Q: The target is a bacterial Sigma-70 family RNA polymerase sigma factor.

Target sequence: MSDSGLMMGVITGDLYRSSTDYERGVSYIGLMEVMLEKIKKNNRLRVSDVDFFRGDSFQITSKDPINLLSIAVYIRAYLRSYSEKNDGKGMYDARLAISIDKVNKYRRDINSIFESAQIKSGKSLDLIENDEMMVFDSSLYDLKEIYSPSIILLDALLSMLSKPQSEILREIVYDRDASISEIAERLGKSKQVVYKTIKRGAVDKIIKFLDAHLSLLGMRFF

Starting nanobody binder: DVQLVESGGGLVQAGGSLGLSCAASGTSNIYIGVGWYRQAPGKQREMVATSTFLGRTYYADSAKGRFTISRDNAKNTVYLQMNSLKPEDTAVYYCNYIGVSIVDYYQSYWGQGTQVTVSS

Backbone model:
């Protein structure tokens, strides 16, 4: 039996240091809102719902979470790409709790199960360590064992990205069909600069990681 | 090439009301925030009211309960309804749009300002 039930993905996130400056807070919230609308409108990302709460917090739900980790990477790259300074006051980023779970198909319980997954993801966000920005969990043991530890390395790479590296990563993840030439044109950069920036930030390795995750999900769980 | 045009200022008696508007043109940018600021003679410019991209609103303590920011996305216009005006509200009022482009650049756009004078 290849059908393993209904899959559900949840990202729960909040903006990093969103309340340190009044003027920053208004611009930062507005930027988050634009980002989440872009995610919602991209049919390839397969978002089912986006919810906002507490001004600086959000939750993304997907009933087809094959691209959920790509969404998380996009969020981090997008915010970091608009950071004003590298001194911590201007850094934009988000803490993210990511979960992919198998859910019961029985109609009577479906909304209750979705709400429980959303609450669980929110609780996982509260448990993220101060020096980390991401946590991954899953009710699927194999997925949890592969990605719960490996997310620590992905988080470290994302936290080391420069603004130019983040710009390029966000564009690639948002539009996987785009060529390096098209991305360079959109960013107003030469193709050679884009290629060098990809290598210095290991952006190509991050993309390879996302592709391996997507392939694993498609082969074993979808 | 973004142009902001404020209107609606003028002279009003204490306790009265005024509605300000600010229309934006040349609007290829995504606006992550809009707002109203004011500056009285000899004082620094201060925030009055702001609204985020999806319409969350923030008010200075001096404006809460008396002023309302709103916008009409179809007209690309932001409004400030000012009620129960006090002489302390006398200032030049400026609208502000905060844009962002695909390249990593924030740009703040300001109108020329409109005078609001509240007489006792």
């Amino acid at each position: 039996m290849s059908d393993s039930g209904l899959m559900m993905g949840v990202i729960t996130g909040d903006l990093y240091r969103s309340s340190t400056d009044y003027e920053r807070g208004v611009s930062y919230i507005g930027l988050m809102e634009v980002m989440l609308e872009k995610i919602k409108k991209n049919n390839r990302l397969r978002v089912s719902d986006v919810d906002f709460f507490r001004g600086d917090s959000f939750q993304i739900t997907s009933k087809d979470p094959i691209n959920l980790l790509s969404i998380a990477v996009y969020i981090r790259a997008y915010l970091r790409s608009y950071s004003e300074k590298n001194d911590g006051k201007g850094m934009y980023d988000a803490r993210l709790a990511i979960s992919i779970d198998k859910v019961n198909k029985y109609r009577r319980d479906i909304n209750s199960i979705f709400e429980s997954a959303q609450i669980k993801s929110g609780k996982s966000l509260d448990l993220i360590e101060n020096d980390e920005m991401m946590v991954f969990d899953s009710s699927l043991y194999d997925l949890k064992e592969i990605y719960s530890p490996s997310i620590i390395l992905l988080d470290a790479l994302l936290s080391m990205l420069s603004k130019p590296q983040s710009e390029i990563l966000r564009e690639i993840v948002y539009d996987r069909d785009a060529s390096i030439s098209e991305i360079a044109e959109r960013l107003g950069k030469s193709k050679q600069v884009v290629y060098k920036t990809i290598k210095r930030g290991a952006v190509d390795k991050i993309i390879k990681f996302l592709d391996a995750h997507l392939s694993l999900l498609g082969m074993r769980f979808f | 090439d973004v142009q902001l045009v404020e209107s609606g200022g003028g002279l009003v008696q204490a306790g009265g009301s005024l509605g300000l508007s600010c229309a934006a043109s040349g609007t290829s940018n995504i606006y992550i925030g809009v707002g109203w600021y004011r500056q009285a003679p000899g004082k620094q410019r201060e925030m009055v009211a702001t609204s985020t991209f999806l319409g969350r609103t923030y008010y200075a303590d001096s404006a809460k309960g008396r002023f309302t920011i709103s916008r009409d996305n179809a007209k690309n216009t932001v409004y400030l309804q000012m009620n129960s005006l006090k002489p302390e509200d006398t200032a030049v009022y400026y609208c502000n749009y905060i844009g962002v482009s695909i390249v990593d650049y924030y740009q703040s756009y300001w109108g020329q300002g409109t005078q609001v004078t509240v007489s006792s």

A: Every structure here, and every gain, loss or neutral effect, is a computational estimate rather than a measurement.

Q: Consider F53Y in the binder's CDR2, where phenylalanine lies against target G30, E33 and V34, its backbone hydrogen-bonded to E33. Does it raise, lower or preserve binding?

A: It raises predicted binding, and this mutant becomes the incumbent, the design to beat. Tyrosine makes the same contacts, so they don't explain the gain. Its hydroxyl may suit a partly exposed site.

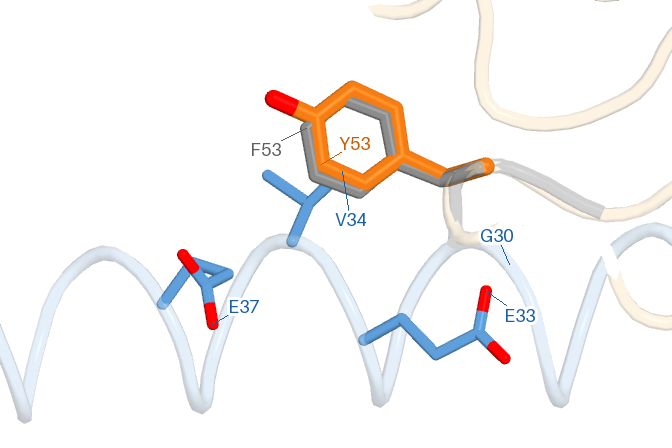
F53Y beside target G30, E33, V34 and E37, with the old side chain gray, the new one orange and target residues blue. Dashes in these pictures mark polar contacts in a single prediction; the text follows the consensus of the predictions, so the two can differ.

Q: In CDR3, I102 touches target R186, and its backbone bonds to target R170. If we introduce I102P, should we expect improvement?

A: No, expect no meaningful change; the incumbent stays. Proline only grazes the target, and binder S101 loses its backbone hydrogen bond to target Y82. These contacts seem dispensable.

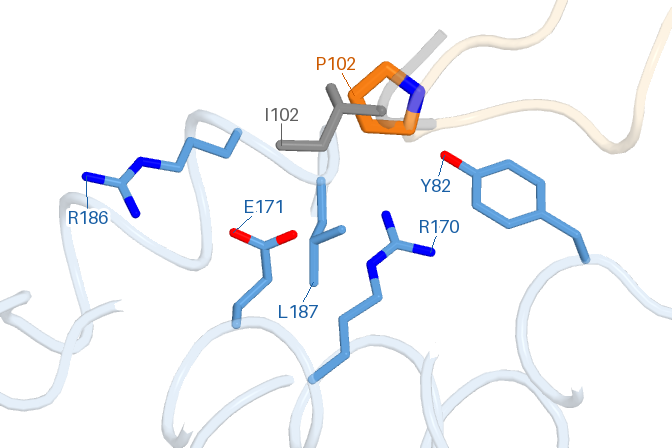
I102P near target Y82, R170, R186 and L187.

Q: Binder L54 rests against target E33, E37 and F52, with a backbone bond to E33, while I98 in CDR3 brushes target S27. How would L54W+I98F change the interaction?

A: It would weaken it greatly, by prediction. No reliable bound arrangement emerges. The larger rings may crowd the interface or distort the loops, but neither can be singled out.

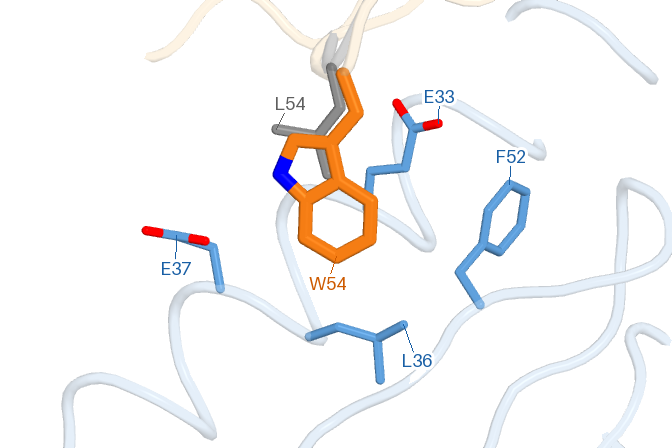
L54W with target E33, L36, E37 and F52.

Q: Is T52A+L54I bad news for binding? Besides that same leucine, it replaces CDR2's T52, which touches target V26 and I29 and hydrogen-bonds to E33.

A: Yes, the prediction is very bad news. The mutant cannot be placed with confidence. Alanine lacks the bonding hydroxyl and isoleucine branches closer to the backbone; either could unsettle CDR2.

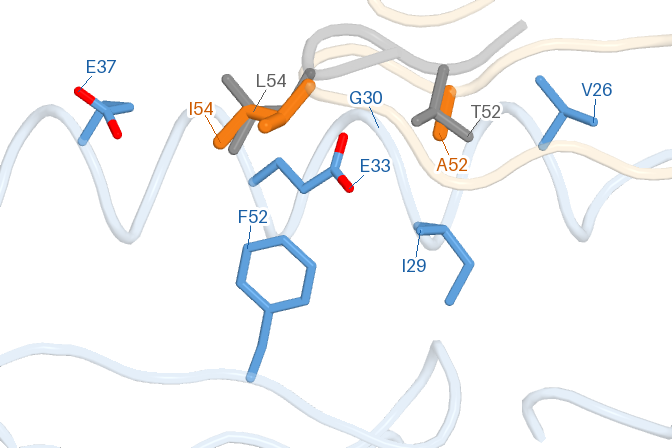
T52A+L54I among target V26, I29, E33 and F52.

Q: Where does I102D land relative to the incumbent, given the binder isoleucine's contacts with target R170 and R186?

A: On par in the predictions, so it isn't kept. Aspartate forms a salt bridge with target R170 but sits near the negative E171, and binder Y105 loses contact with target E84. Gains and costs may cancel.

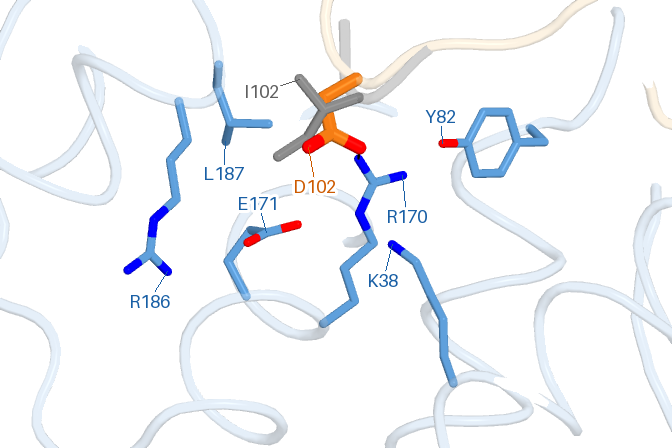
I102D near target R170, E171 and R186.

Q: I30 in CDR1 touches target V34, and V100 in CDR3 touches target Y82. Does I30L+V100R bind more tightly than the incumbent?

A: No; predicted binding is far weaker, with no trustworthy placement. A long, charged arginine may fit poorly where valine made a nonpolar contact, though I30L could also contribute.

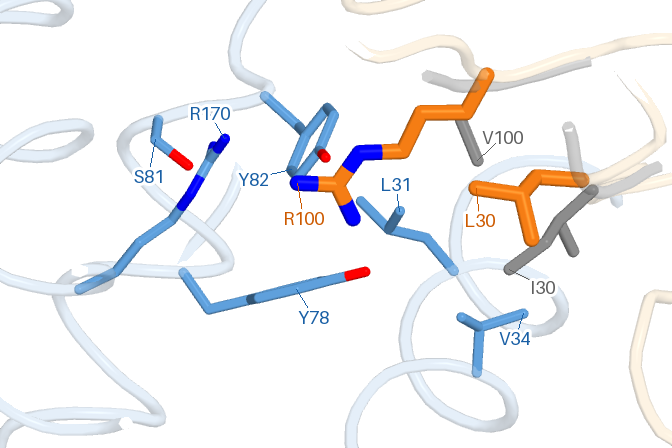
I30L+V100R overlaid on the earlier design's pose, near target L31, V34 and Y82.

Q: Consider V100I+Y105N in CDR3. Both original residues touch target Y82, and the tyrosine also reaches target E84. Does this raise, lower or preserve binding?

A: It raises computed binding, and both mutations join the incumbent. Binder I100 stays against target Y82, while N105 hydrogen-bonds to target K163. Fuller nonpolar packing, the new bond or both could be responsible.

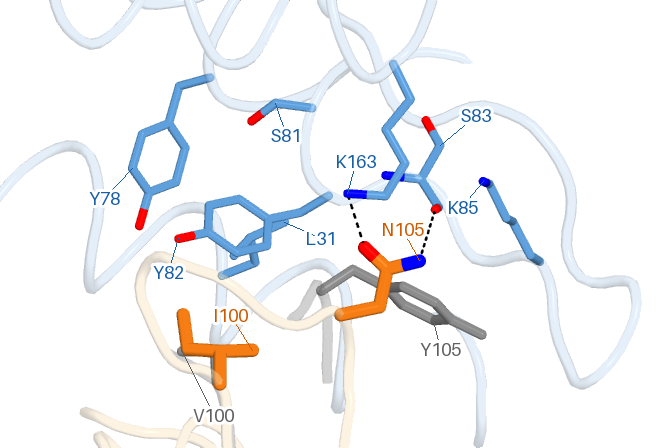
V100I+Y105N with target L31, Y82 and K163.

Q: Binder L54 now touches target E33 and F52, and CDR3's V103 touches target L187. Should we expect L54I+V103I to improve the binder?

A: No, expect a decline, so the incumbent stands. Both isoleucines retain the old contacts, leaving the loss unexplained. L54I appears in a second losing pair, which suggests, without proving, that leucine's shape matters.

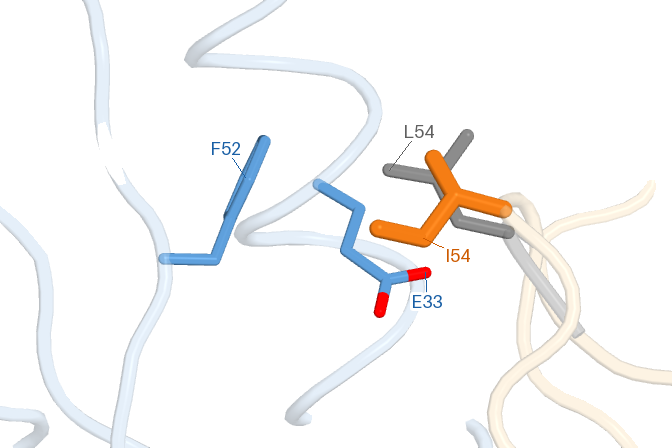
L54I beside target E33 and F52.

Q: How would I32V+T52I+Y106W change the interaction? CDR1's I32 touches target S27, G30 and L31; binder T52 touches target V26 and I29 and bonds to E33; CDR3's Y106 touches target E84 and bonds to Y92.

A: It likely wouldn't change predicted binding, and none is adopted. Valine keeps only target G30. Isoleucine keeps the packing, but both it and binder Y53 lack the former bonds to target E33. Tryptophan spreads across target S27, L31, Y82 and Y92 and bonds to Y82's backbone. Other CDR3 residues gain contacts too, perhaps offsetting the losses.

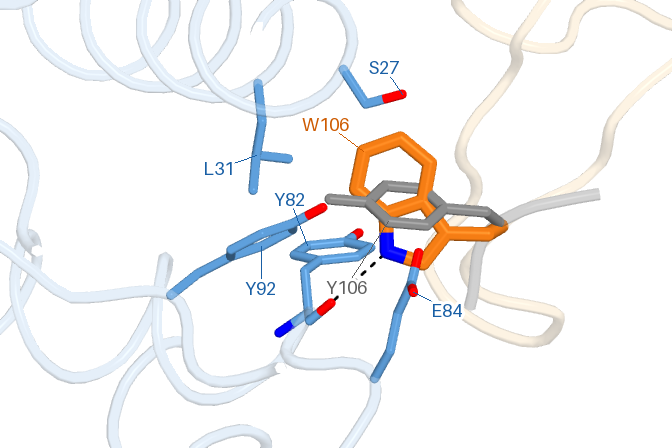
Y106W among target S27, L31, Y82, E84 and Y92.

Q: Is T52N+Y53N bad news? It replaces that same threonine and the binder tyrosine lying over target G30, E33 and V34.

A: Yes, predicted binding falls sharply, and no dependable pose remains. Glycine leaves room on the target helix for a flat ring, which asparagine probably cannot replace, though T52N may share the blame.

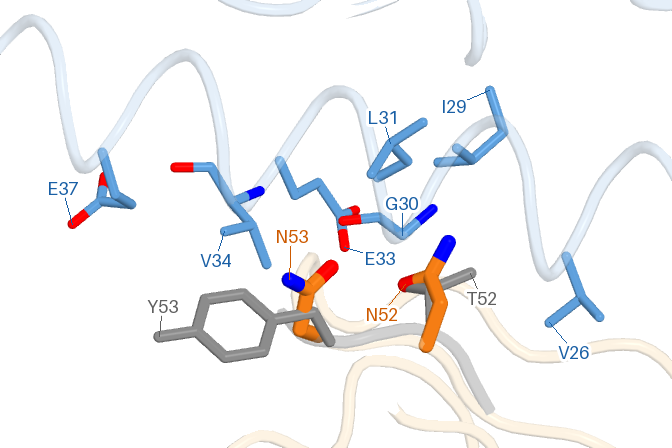
T52N+Y53N overlaid on the earlier design's pose, near target I29, G30, E33 and V34.

Q: D104 in CDR3 only skims target Y82. Where does D104S land against the incumbent?

A: On par, as computed, so it is set aside. Serine contacts target Y82 and hydrogen-bonds to target S81, K163, E167 and R170. These bonds may merely repay the cost of displacing water.

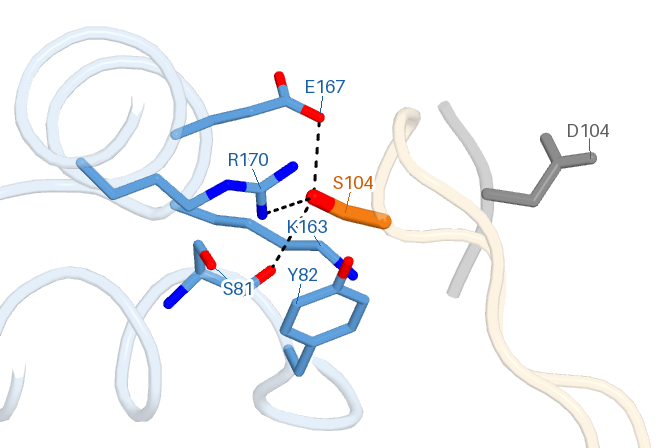
D104S with target S81, Y82, K163, E167 and R170.

Q: Does V103A+D104S+Y106I bind more tightly than the incumbent? Alongside that aspartate, it replaces the valine on target L187 and the tyrosine on target E84 and Y92.

A: Yes, it is predicted to bind more tightly and becomes the incumbent. Alanine just brushes target E167, serine bonds to target K163, E167 and R170, and isoleucine nestles against target Y82 and Y92. Since D104S alone is neutral, the gain presumably needs at least one of its companions, perhaps through a better CDR3 fit.

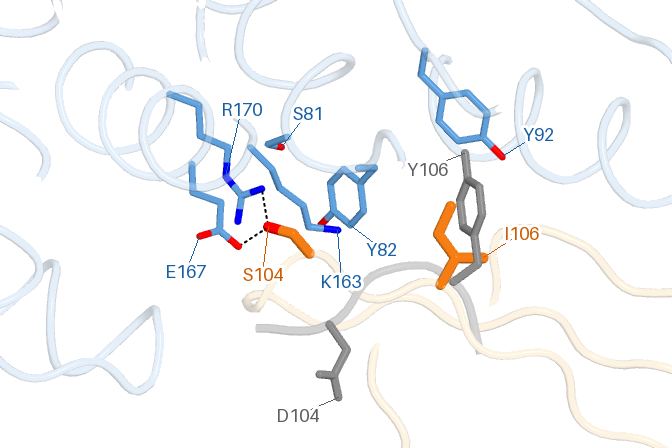
D104S+Y106I near target Y82, Y92, K163, E167 and R170, with the old binder overlaid on the new pose.

Q: Consider R56K+S108G. CDR2's R56 touches target F52 and bonds to the backbone of target G55, while CDR3's S108 has no lasting contact. Is binding raised, lowered or preserved?

A: Preserved, in the model, and the incumbent stays. Lysine rests on target G55 without the bond, and binder Y58 gains contact with target V26. Arginine seems replaceable.

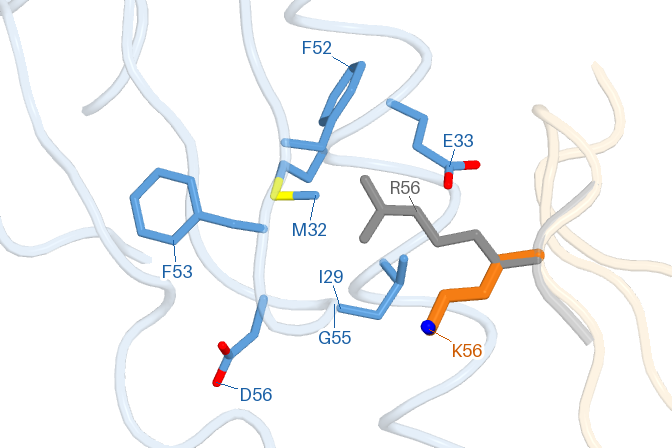
R56K near target E33, F52 and G55.

Q: If we instead introduce R56Q at that site beside target F52 and G55, should we expect improvement?

A: No, expect little difference, so arginine remains. Glutamine hydrogen-bonds to target E33 and the G55 backbone, suggesting that a long polar side chain can serve without a positive charge.

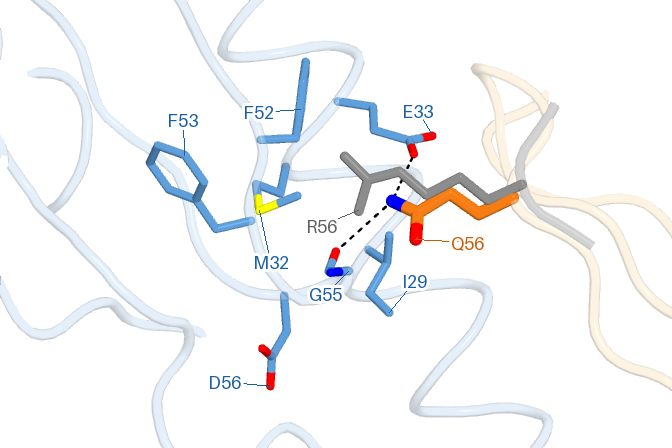
R56Q near target E33, F52 and G55.

Q: Binder I98 grazes target V26 and S27, while binder S104 bonds to target K163, E167 and R170. How would I98K+S104G change the interaction?

A: It is predicted to leave it much the same, and isn't kept. Both new residues hardly reach the target, so serine's bonds vanish, and binder I106 leaves target Y82. Binder Y58, I102 and A103 gain contacts with target V26, E171 and L187 respectively, which may compensate.

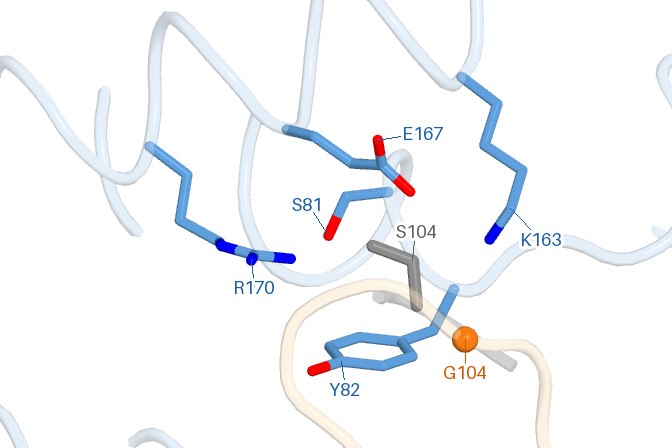
S104G with target Y82, K163, E167 and R170.

Q: Which design is best overall?

A: The one carrying F53Y+V100I+V103A+D104S+Y105N+Y106I. It is predicted to bind far better than the start, with a confidently modelled interface.

Final sequence: DVQLVESGGGLVQAGGSLGLSCAASGTSNIYIGVGWYRQAPGKQREMVATSTYLGRTYYADSAKGRFTISRDNAKNTVYLQMNSLKPEDTAVYYCNYIGISIASNIQSYWGQGTQVTVSS

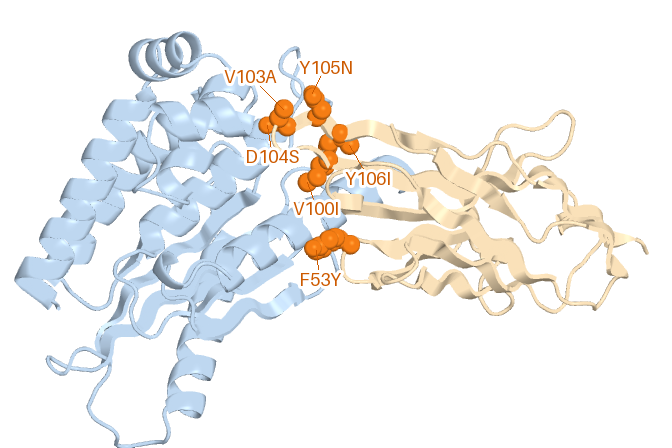
The final complex, with the target pale blue, the binder pale orange and side chains that differ from the start as orange spheres.

Q: What does this target want from a binder?

A: The predictions favor two patches. In one, the binder's nonpolar I30, I32, M47 and the small T50 cover the target helix from Y22 to V34, while binder T52 and the backbones of Y53 and L54 hydrogen-bond to target E33. Tyrosine is preferred to phenylalanine at binder position 53, the only gain traced to a single mutation. Leucine is the safest choice at 54, whereas 56 accepts arginine, lysine or glutamine.

The other patch surrounds target Y82. Here the predictions favor aliphatic binder residues: I100, reaching target L31, and I106, reaching target Y92. Small or polar residues at binder positions 103 to 105 accompany them, though these gains come only as combinations. Binder position 102 tolerates quite different side chains.

The predictions argue against replacing binder L54, putting asparagine at both 52 and 53, or pairing arginine at 100 with I30L, although each warning rests on combined mutations. Extra hydrogen bonds or a new salt bridge do not by themselves ensure tighter predicted binding.